# Minibinder design review: a mycobacterial peptidase S1 domain

The target was a peptidase S1 domain-containing protein from Mycobacteriaceae, possibly represented by just one domain.

Target sequence: MAAALGALLLTAAPAHADTDIKDHPAPALAPGVAIATFNSDSTAADACTAGWLVHTGDGQAGVLTAGHCFHGGGAAFATSSRTVEGIGRFIEHEHSGSRGEDSDIALLGIGNFPSAKQLPTDTRIIGIRPVVAPADPGHLSQGQTLCHFGQASGLQCGPVTRVTGTKVEFAAPADTGDSGGPVYYRDSDGTARPVGIAIRGDNTGTVAELIRPWLTRWNLAVDTTTANAATAVGQQTGR

Starting binder sequence: MKPARFTKSILKVLAPFLDENTRIYLLKQVGNIIYFLQKRGDRRRIIILDEKTGKVSVEDADEDVEVEE

In silico complex, binder last:
Amino acid sequence: MAAALGALLLTAAPAHADTDIKDHPAPALAPGVAIATFNSDSTAADACTAGWLVHTGDGQAGVLTAGHCFHGGGAAFATSSRTVEGIGRFIEHEHSGSRGEDSDIALLGIGNFPSAKQLPTDTRIIGIRPVVAPADPGHLSQGQTLCHFGQASGLQCGPVTRVTGTKVEFAAPADTGDSGGPVYYRDSDGTARPVGIAIRGDNTGTVAELIRPWLTRWNLAVDTTTANAATAVGQQTGR
Amino acid sequence: MKPARFTKSILKVLAPFLDENTRIYLLKQVGNIIYFLQKRGDRRRIIILDEKTGKVSVEDADEDVEVEE
């Protein structure tokens, strides 16, 4: 029995809101895109989600993800149903400490392979939701709605249940493969305000690493969507 | 039969064929045999995986092998 080669491979990404899309479009690297990582001898692979696009103070393009996505393999790859392509090499990774006091975050360089071309990037979550400057951590409160997007669960949202200096917990489900994905709250105009990256969760809730301490420690700025792109999305969605 | 996807086990098999200048495309699956196109700069190769045995072979691609980019 021959499998039909192109049945799923020909699916174009629909031009609509980010509510229920699990399969990612062809790879432009964006928050929410699926990524693959490897251990040092390439005997095991892990599946994670790209978080926020960033730049270092000296101009290196990067993307955040969860620290536990690093397994010793220096390179990571963007994946879709049809393609696998190199993103870059890990620059920083932290996965240490006891739960509640742990660190779980990594910085993946974009195009920092020797001789590598940089993947095209899109600051919008999965090419759809514009991104603005991060929220001040002091603006998080119990009951506020946060969302995350990951390769396993797609868009999931729920109320904040706990905030600490390093983490936020919210009642939105997550699954294996969502790790590293953007965690954000929506402004009134529908844009995403970065809060964190997903690091663990189950069918009842998600824990996110708050990114602001790491933006300071690693001298990073989150890449935001330009005002023209944000205006165009607002008109398209009828906000 | 469902089309092949880039599962963790397939990614593990493909790891030696991936570097900074490489893109891999899923071409087709015929029974247990999965065909991938590797593009590396101007070079094109077909990677052939037998899922039943785990064996992998590689052939240079004919110029007529295309996927939409």
């Amino acid at each position: 029995m021959a499998a039909a080669l192109g049945a799923l491979l020909l699916t174009a990404a629909p031009a609509h809101a980010d509510t229920d899309i699990k399969d990612h479009p062809a790879p432009a690297l964006a928050p929410g895109v699926a990524i693959a990582t490897f251990n040092s001898d390439s005997t095991a692979a892990d599946a994670c989600t790209a978080g926020w696009l960033v730049h270092t103070g000296d101009g290196q393009a990067g993307v955040l993800t969860a620290g536990h996505c690093f397994h010793g393999g220096g390179a990571a790859f963007a994946t879709s149903s049809r393609t696998v392509e190199g993103i870059g090499r890990f620059i920083e990774h932290e996965h240490s400490g006891s739960r509640g006091e742990d660190s779980d975050i990594a910085l993946l360089g974009i195009g920092n392979f020797p001789s590598a071309k940089q993947l095209p990037t899109d600051t919008r979550i999965i090419g759809i939701r514009p991104v603005v400057a991060p929220a001040d951590p002091g603006h998080l409160s119990q009951g506020q709605t946060l969302c995350h997007f990951g390769q396993a669960s797609g868009l999931q949202c729920g109320p904040v249940t706990r905030v600490t200096g390093t983490k936020v917990e919210f009642a939105a489900p997550a699954d294996t493969g969502d790790s590293g994905g953007p965690v954000y709250y929506r402004d009134s105009d529908g844009t995403a305000r970065p809060v964190g990256i997903a690091i663990r969760g189950d069918n009842t809730g998600t824990v996110a690493e708050l990114i602001r301490p790491w933006l300071t420690r690693w001298n990073l700025a989150v890449d935001t969507t330009t005002a023209n792109a944000a205006t165009a999305v607002g008109q398209q969605t009828g906000r | 039969m469902k089309p092949a996807r880039f599962t963790k086990s397939i990614l593990k098999v493909l790891a030696p064929f991936l570097d900074e200048n490489t893109r891999i495309y899923l071409l087709k699956q015929v029974g247990n045999i999965i065909y991938f196109l590797q593009k590396r700069g101007d070079r094109r190769r077909i990677i052939i995986l037998d899922e039943k045995t785990g064996k992998v072979s590689v052939e240079d691609a004919d110029e007529d092998v295309e996927v939409e980019e």

All structures and binding outcomes here are computational predictions, and none came from an assay.

## Mutant 1

With p.Arg5Tyr/p.Lys8Asp/p.Asp19Thr/p.Gln29Glu, computed binding went down from the starting design, and no reliable pose emerged. Lys8, in the binder's first helix, had formed a salt bridge with target Asp46. An aspartate there would face a like charge, a plausible cause of the loss. The other replaced residues had met the target faintly or not at all.

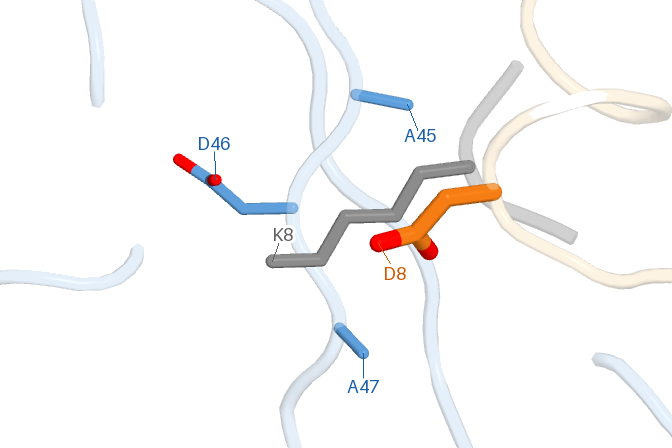
Binder p.Lys8Asp near target Ala45, Asp46 and Ala47, with the old side chain gray, the new one orange and the target blue. These views use one predicted model apiece and draw its polar contacts as dashes; the text counts only contacts that most of the models share.

## Mutant 2

The substitutions p.Lys12Arg/p.Leu26Ile/p.Ile48Phe/p.Glu69Asp brought a predicted loss, again without a dependable pose. The binder's helical Lys12 had rested against target Thr43, and Leu26, in its first strand, had shared a backbone hydrogen bond with target Arg82. Both replacements were conservative, and the other positions had no steady target contact, so the old contacts offered no explanation.

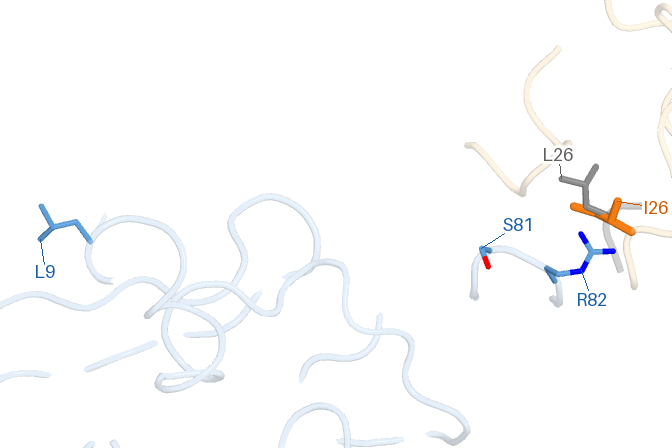
Binder p.Leu26Ile beside target Ser81 and Arg82.

## Mutant 3

Computed binding fell sharply with p.Ala4Val/p.Lys8Ser/p.Lys12Arg/p.Glu68Asp, and the binder could not be placed with confidence. Short, neutral Ser8 could not replace the lysine's salt bridge to target Asp46, and the binder's contact with target Thr43 was altered at the same time. Changing both helix lysines may have been costly, though neither was tested alone. The starting design remained the best design so far.

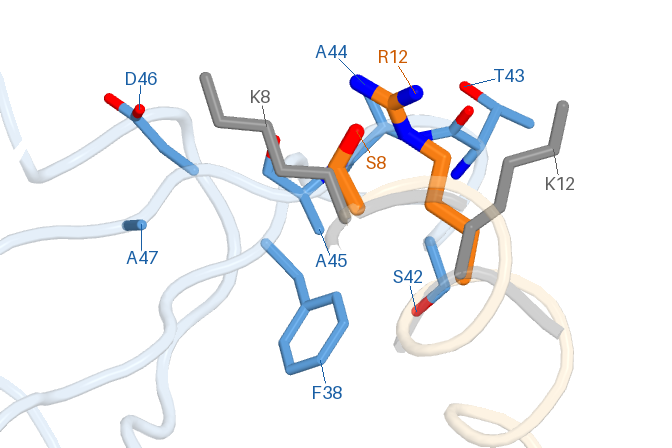
Binder p.Lys12Arg and p.Lys8Ser, laid onto the earlier design's pose, near target Phe38, Thr43 and Asp46.

## Mutant 4

The pair p.Glu20Leu/p.Thr22Gly produced a large predicted gain and became the best design so far. Both positions lay in the binder loop joining the first helix to the first strand. Glu20 had rested only against target Phe113, whereas Leu20 settled among target Ala75, Phe77, Gly86, Gly88, Arg89 and Phe113. Binder Asn21 also came against target Phe113.

Covering this largely nonpolar patch with leucine probably helped. Gly22 only grazed the target, as threonine had, but its flexibility may have let the loop settle, and the two effects could not be separated.

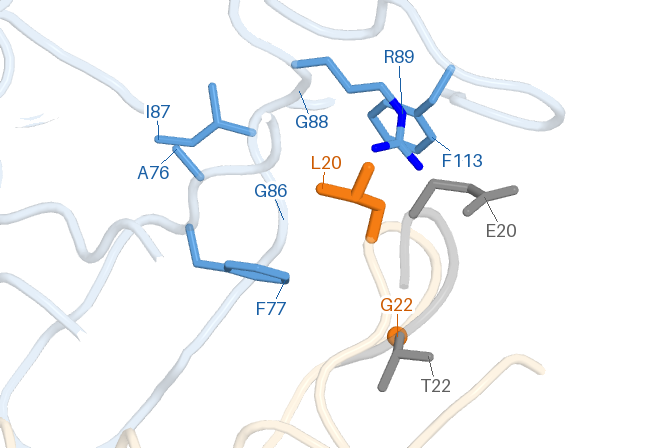
Binder p.Glu20Leu and p.Thr22Gly with target Phe77, Gly86, Gly88, Arg89 and Phe113.

## Mutant 5

Adding p.Pro3Glu/p.Phe6Met/p.Tyr25Glu/p.Leu26Ile gave a design far superior by the score to mutant 4, and it was carried forward as the best design so far. Met6, just before the binder's first helix, kept phenylalanine's contacts along target Ser81 to Val84 and added a backbone hydrogen bond with target Ser81. Ile26 retained its backbone pairing with target Arg82 and gained another hydrogen bond to that residue. Binder Glu25 lay against target Thr83 as tyrosine had, and Glu3 stayed clear of the interface.

Binder Arg23 and Ile24 also gained contacts with target Thr83 and Val84, respectively, suggesting a closer fit between the strands. Flexible methionine and strand-favoring isoleucine could both have contributed, although Ile26 had also been part of the predicted loss in mutant 2.

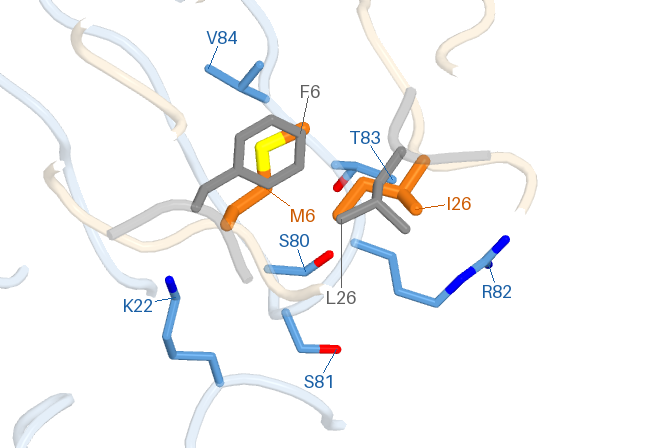
Binder p.Phe6Met and p.Leu26Ile along target Ser80 to Val84.

## Mutant 6

The combination p.Arg5Tyr/p.Lys12Ile/p.Ala15Val/p.Glu25Ile was predicted to be very damaging relative to mutant 5. On the binder's helix, Ile12 spread over target Phe38 and Thr43 to Ala45, but lacked the lysine's hydrogen bond to the backbone of target Thr43. Val15 added a contact with target Ser42, while binder Met6 and Arg23 slipped off target Ser81 and Thr83, respectively. The added helix bulk may have disturbed the fit elsewhere.

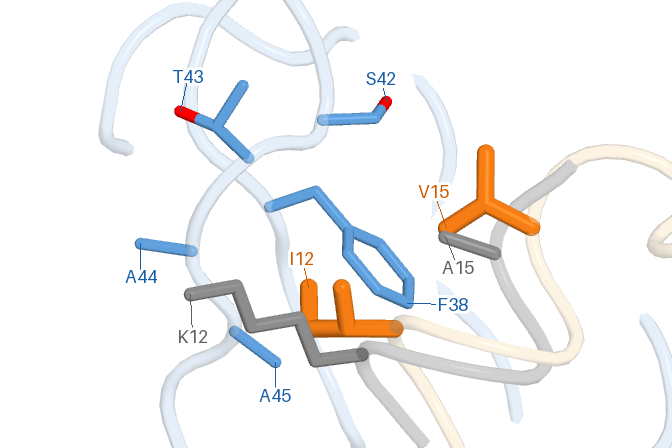
Binder p.Lys12Ile and p.Ala15Val facing target Phe38 and Ser42 to Ala45.

## Mutant 7

A large predicted loss followed p.Asn21Tyr/p.Ile24Tyr. Binder Asn21 had hydrogen-bonded to the backbone of target Ser115 and Lys117, and tyrosine traded those bonds for one to target Pro114. The small amide probably suited this target loop better. Binder Tyr24 kept its strand pairing with target Val84, but the helix lysines lost their links to target Asp46 and Thr43.

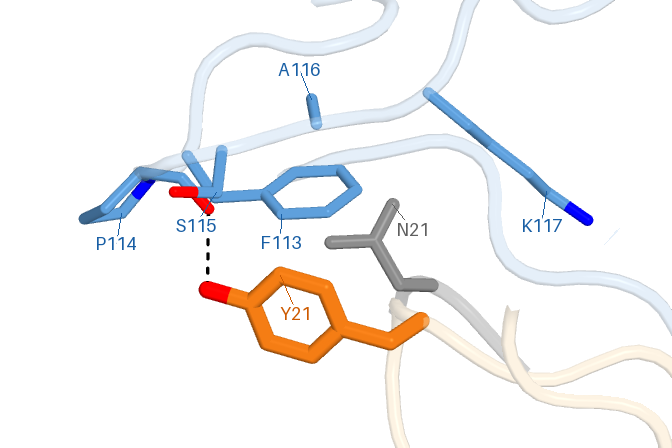
Binder p.Asn21Tyr beside the target loop from Phe113 to Lys117.

## Mutant 8

The set p.Leu20Glu/p.Gly22Thr/p.Glu25Asp/p.Arg43Glu was predicted to be tolerated, about level with mutant 5, and was not carried forward. Binder Glu20 gave up target Ala75, Phe77 and Gly86 but formed a salt bridge with target Arg89. Thr22 made a backbone hydrogen bond with target Gly86, Asp25 hydrogen-bonded to target Thr83, and binder position 43 stayed off the interface.

These polar bonds may have offset the lost nonpolar contact. Since this mutant undid both substitutions of mutant 4, their predicted benefit appeared to depend on the surrounding sequence.

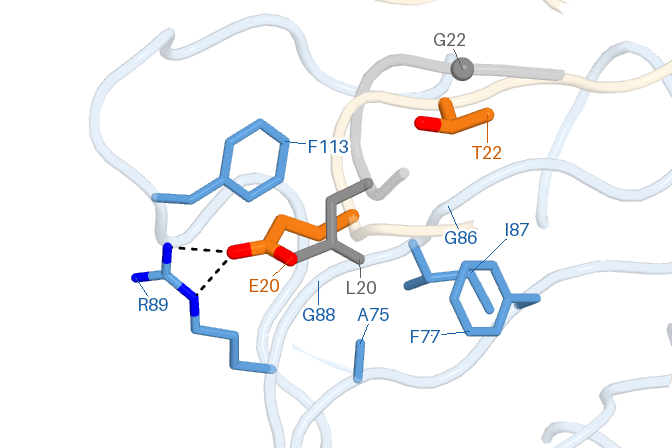
Binder p.Leu20Glu and p.Gly22Thr with target Phe77, Gly86, Arg89 and Phe113.

## Mutant 9

For p.Leu20His/p.Asn21Phe/p.Gly22Ile/p.Leu27Glu, computed binding went down steeply. Of leucine's target partners, binder His20 retained only Phe113. Phe21, with no side-chain hydrogen-bonding group, lost the bonds to target Ser115 and Lys117 and merely brushed target Pro114. The other new residues remained marginal, and binder Lys8 lost its salt bridge. The connecting loop's weaker grip was the likeliest cause.

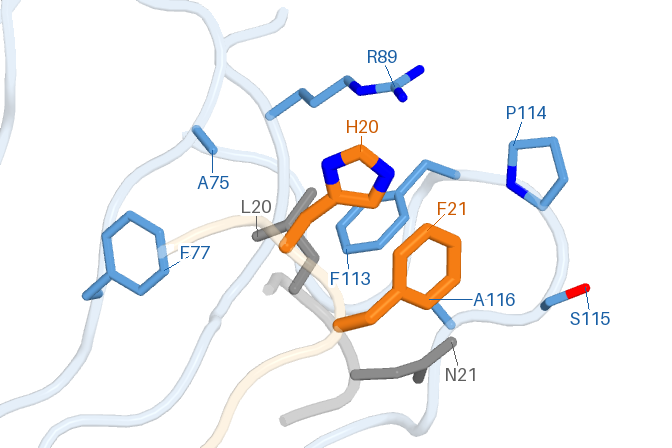
Binder p.Leu20His and p.Asn21Phe near target Phe77, Arg89, Phe113 and Pro114.

## Mutant 10

The design carrying p.Arg5Ala/p.Leu20Phe/p.Arg23Ser/p.Glu25Arg was far inferior by the score. Like histidine, binder Phe20 reached only target Phe113, suggesting that a ring fitted the patch poorly. On the binder's first strand, Ser23 still touched target Glu85 but lost arginine's salt bridge to it, along with the contact to target Thr83. Binder Arg25 stayed against target Thr83.

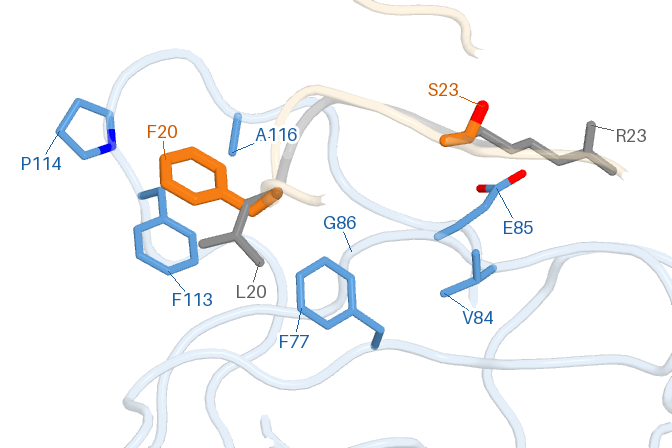
Binder p.Leu20Phe and p.Arg23Ser with target Phe77, Glu85 and Phe113.

## Mutant 11

With p.Asp19Glu/p.Ile26Gly came a large predicted loss. Binder Glu19 remained peripheral. Gly26 kept the backbone pairing with target Arg82 but lost isoleucine's packing and additional hydrogen bond. The pose shifted, and the helix lysines let go of target Asp46 and Thr43. Glycine, a poor strand former, may have loosened this end of the pairing.

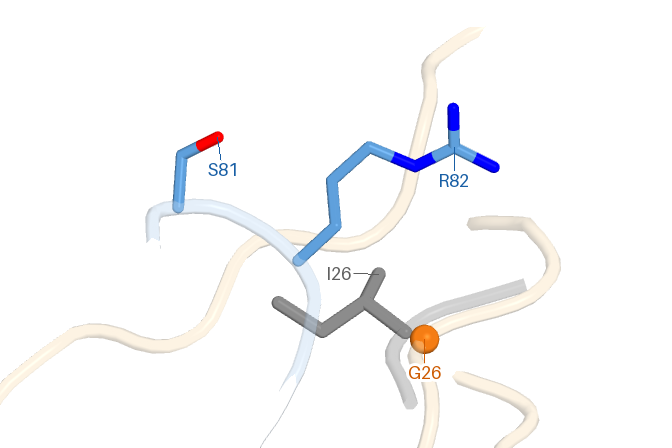
Binder p.Ile26Gly beside target Ser81 and Arg82.

## Mutant 12

Computed binding also dropped far below mutant 5 with p.Arg23Asn/p.Ile26Trp. Binder Asn23 offered target Glu85 a neutral hydrogen bond in place of a salt bridge. Trp26 still paired with and lay against target Arg82, but without the additional hydrogen bond. Binder Ile24 and Lys12 lost their packing against target Val84 and Thr43, respectively. Either the missing charge or the bulky ring could have been responsible.

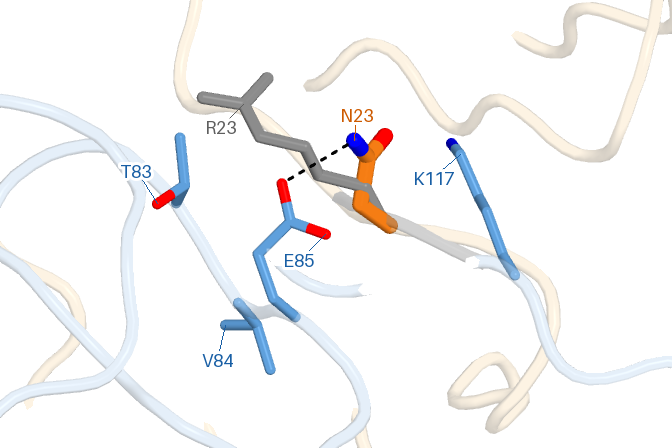
Binder p.Arg23Asn near target Thr83, Val84, Glu85 and Lys117.

## Mutant 13

The substitutions p.Arg5Leu/p.Leu18Lys/p.Ile26Tyr/p.Leu27Tyr were predicted to be severely damaging and left no trustworthy pose. Binder Leu18, just past the first helix, had nestled against target Phe38, Phe77 and Val84. A charged lysine would be costly to bury in that hydrophobic cluster, although the ring introduced at binder position 26 may also have contributed.

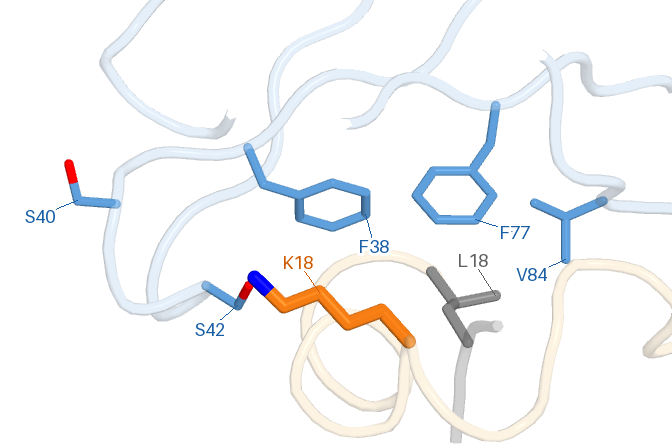
Binder p.Leu18Lys, laid onto the earlier design's pose, near target Phe38, Phe77 and Val84.

## Mutant 14

Under p.Arg5Asn/p.Leu20Met, computed binding went down. Binder position 5 stayed at the fringe of the interface. Met20 covered most of leucine's patch, gaining target Ile87 while losing target Arg89. Branched leucine may have fitted more snugly than flexible methionine, but such similar contacts did not clearly explain the loss.

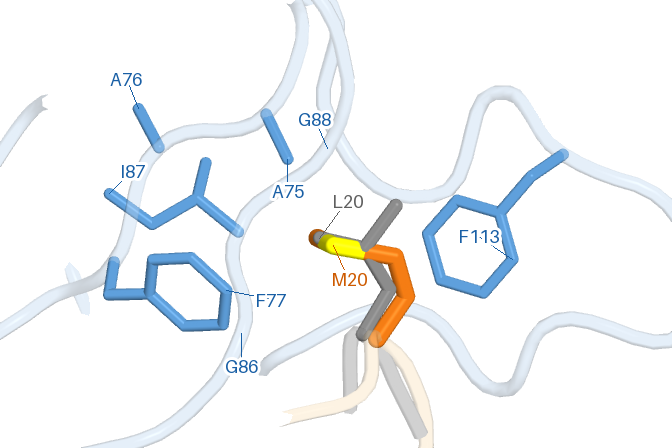
Binder p.Leu20Met among target Ala75, Phe77, Ile87 and Phe113.

## Mutant 15

The combination p.Ala4Val/p.Leu20Glu/p.Glu25Phe/p.Ile26Leu led to a large predicted loss. Binder Glu20 again formed a salt bridge with target Arg89 and left target Phe77, while Phe25 and Leu26 preserved their predecessors' contacts. Unlike mutant 8, this design had no new hydrogen bond from binder position 22 or 25. Binder Lys8 also lost its salt bridge, which may have added to the cost.

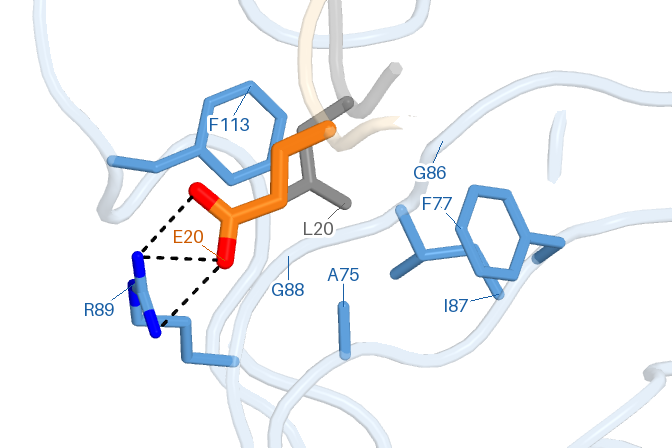
Binder p.Leu20Glu with target Ala75, Phe77, Arg89 and Phe113.

## Mutant 16

The mutant p.Arg5Thr/p.Lys8Phe/p.Leu20Trp/p.Ile26Leu was much inferior by the score. Binder Phe8 lay over target Ala45 to Ala47 but could form no salt bridge. Trp20 held only target Ala75 and Phe113, another sign that rings suited this patch poorly. The pose shifted, and new hydrogen bonds to target Asp18 and Asp20 apparently did not compensate.

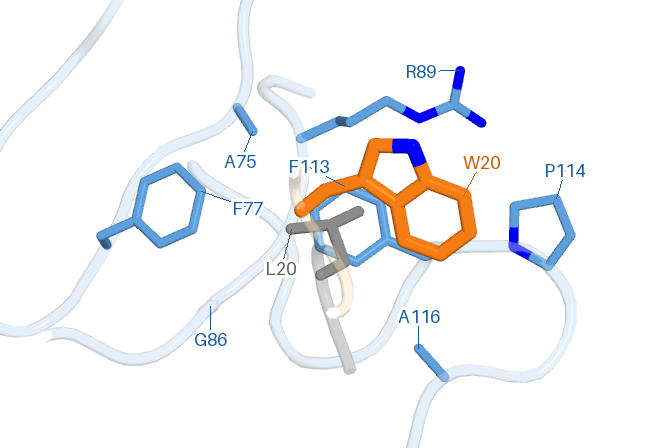
Binder p.Leu20Trp near target Ala75, Phe77, Arg89 and Phe113.

## Mutant 17

A predicted loss resulted from p.Met6Ile/p.Leu20Glu. Binder Ile6 reproduced methionine's contacts, and Glu20 once more exchanged contact with target Phe77 for a salt bridge to target Arg89. Binder Gly22 gained a backbone bond to target Gly86, but the helix lost its Lys8 salt bridge and its packing against target Thr43. That looser helix may explain the difference from mutant 8.

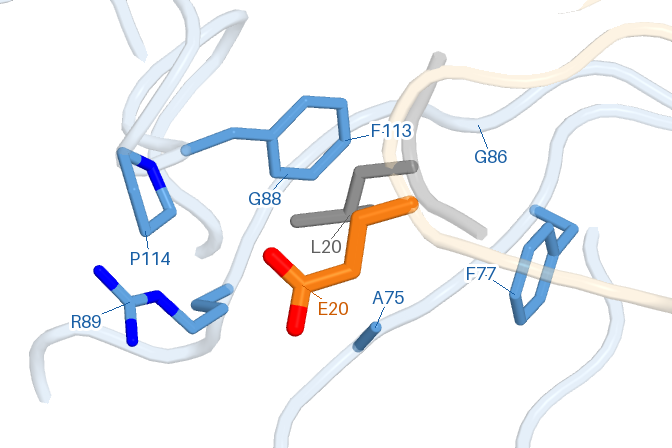
Binder p.Leu20Glu near target Phe77, Arg89 and Phe113.

## The final design and what the target favored

Mutant 5 was the best overall, with a confidently modelled interface and far stronger computed binding than the start. It carried p.Pro3Glu/p.Phe6Met/p.Glu20Leu/p.Thr22Gly/p.Tyr25Glu/p.Leu26Ile.

Final binder sequence: MKEARMTKSILKVLAPFLDLNGRIEILKQVGNIIYFLQKRGDRRRIIILDEKTGKVSVEDADEDVEVEE

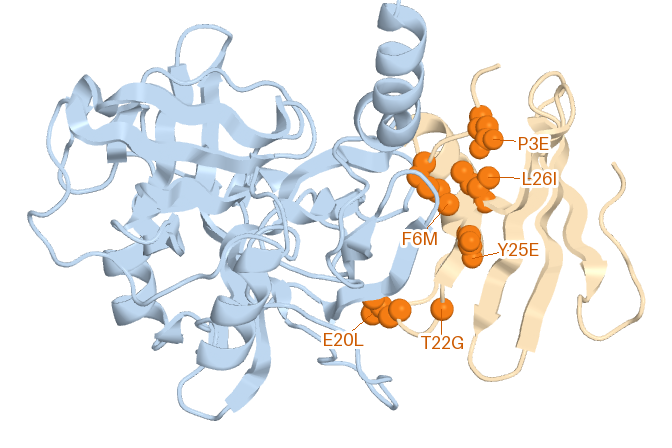
The final complex, with the target pale blue, the binder pale orange and side chains that differ from the start as orange spheres.

Because substitutions always came in groups, each residue preference is an inference. The predictions favored a binder strand paired through Ile24 and Ile26 with target Val84 and Arg82, with binder Met6 lying alongside. They favored positive charges at binder positions 8 and 23, opposite target Asp46 and Glu85, and binder Lys12 reaching the backbone of target Thr43. Nonpolar binder Leu11, Ala15 and Leu18 together covered the target surface around Phe38, Phe77 and Val84.

In the binder's connecting loop, the predictions favored leucine at position 20, between target Phe77 and Phe113. Glutamate paired with target Arg89 matched it only in a design that also had Thr22 and Asp25. Binder position 21 was best served by asparagine bonding to the backbone of target Ser115 and Lys117.

The choices to avoid, by these predictions, were rings at binder positions 20, 21 and 26, glycine at 26, a charge at 18, extra nonpolar bulk at 12 and 15, and loss of the positive charge at 8 or 23.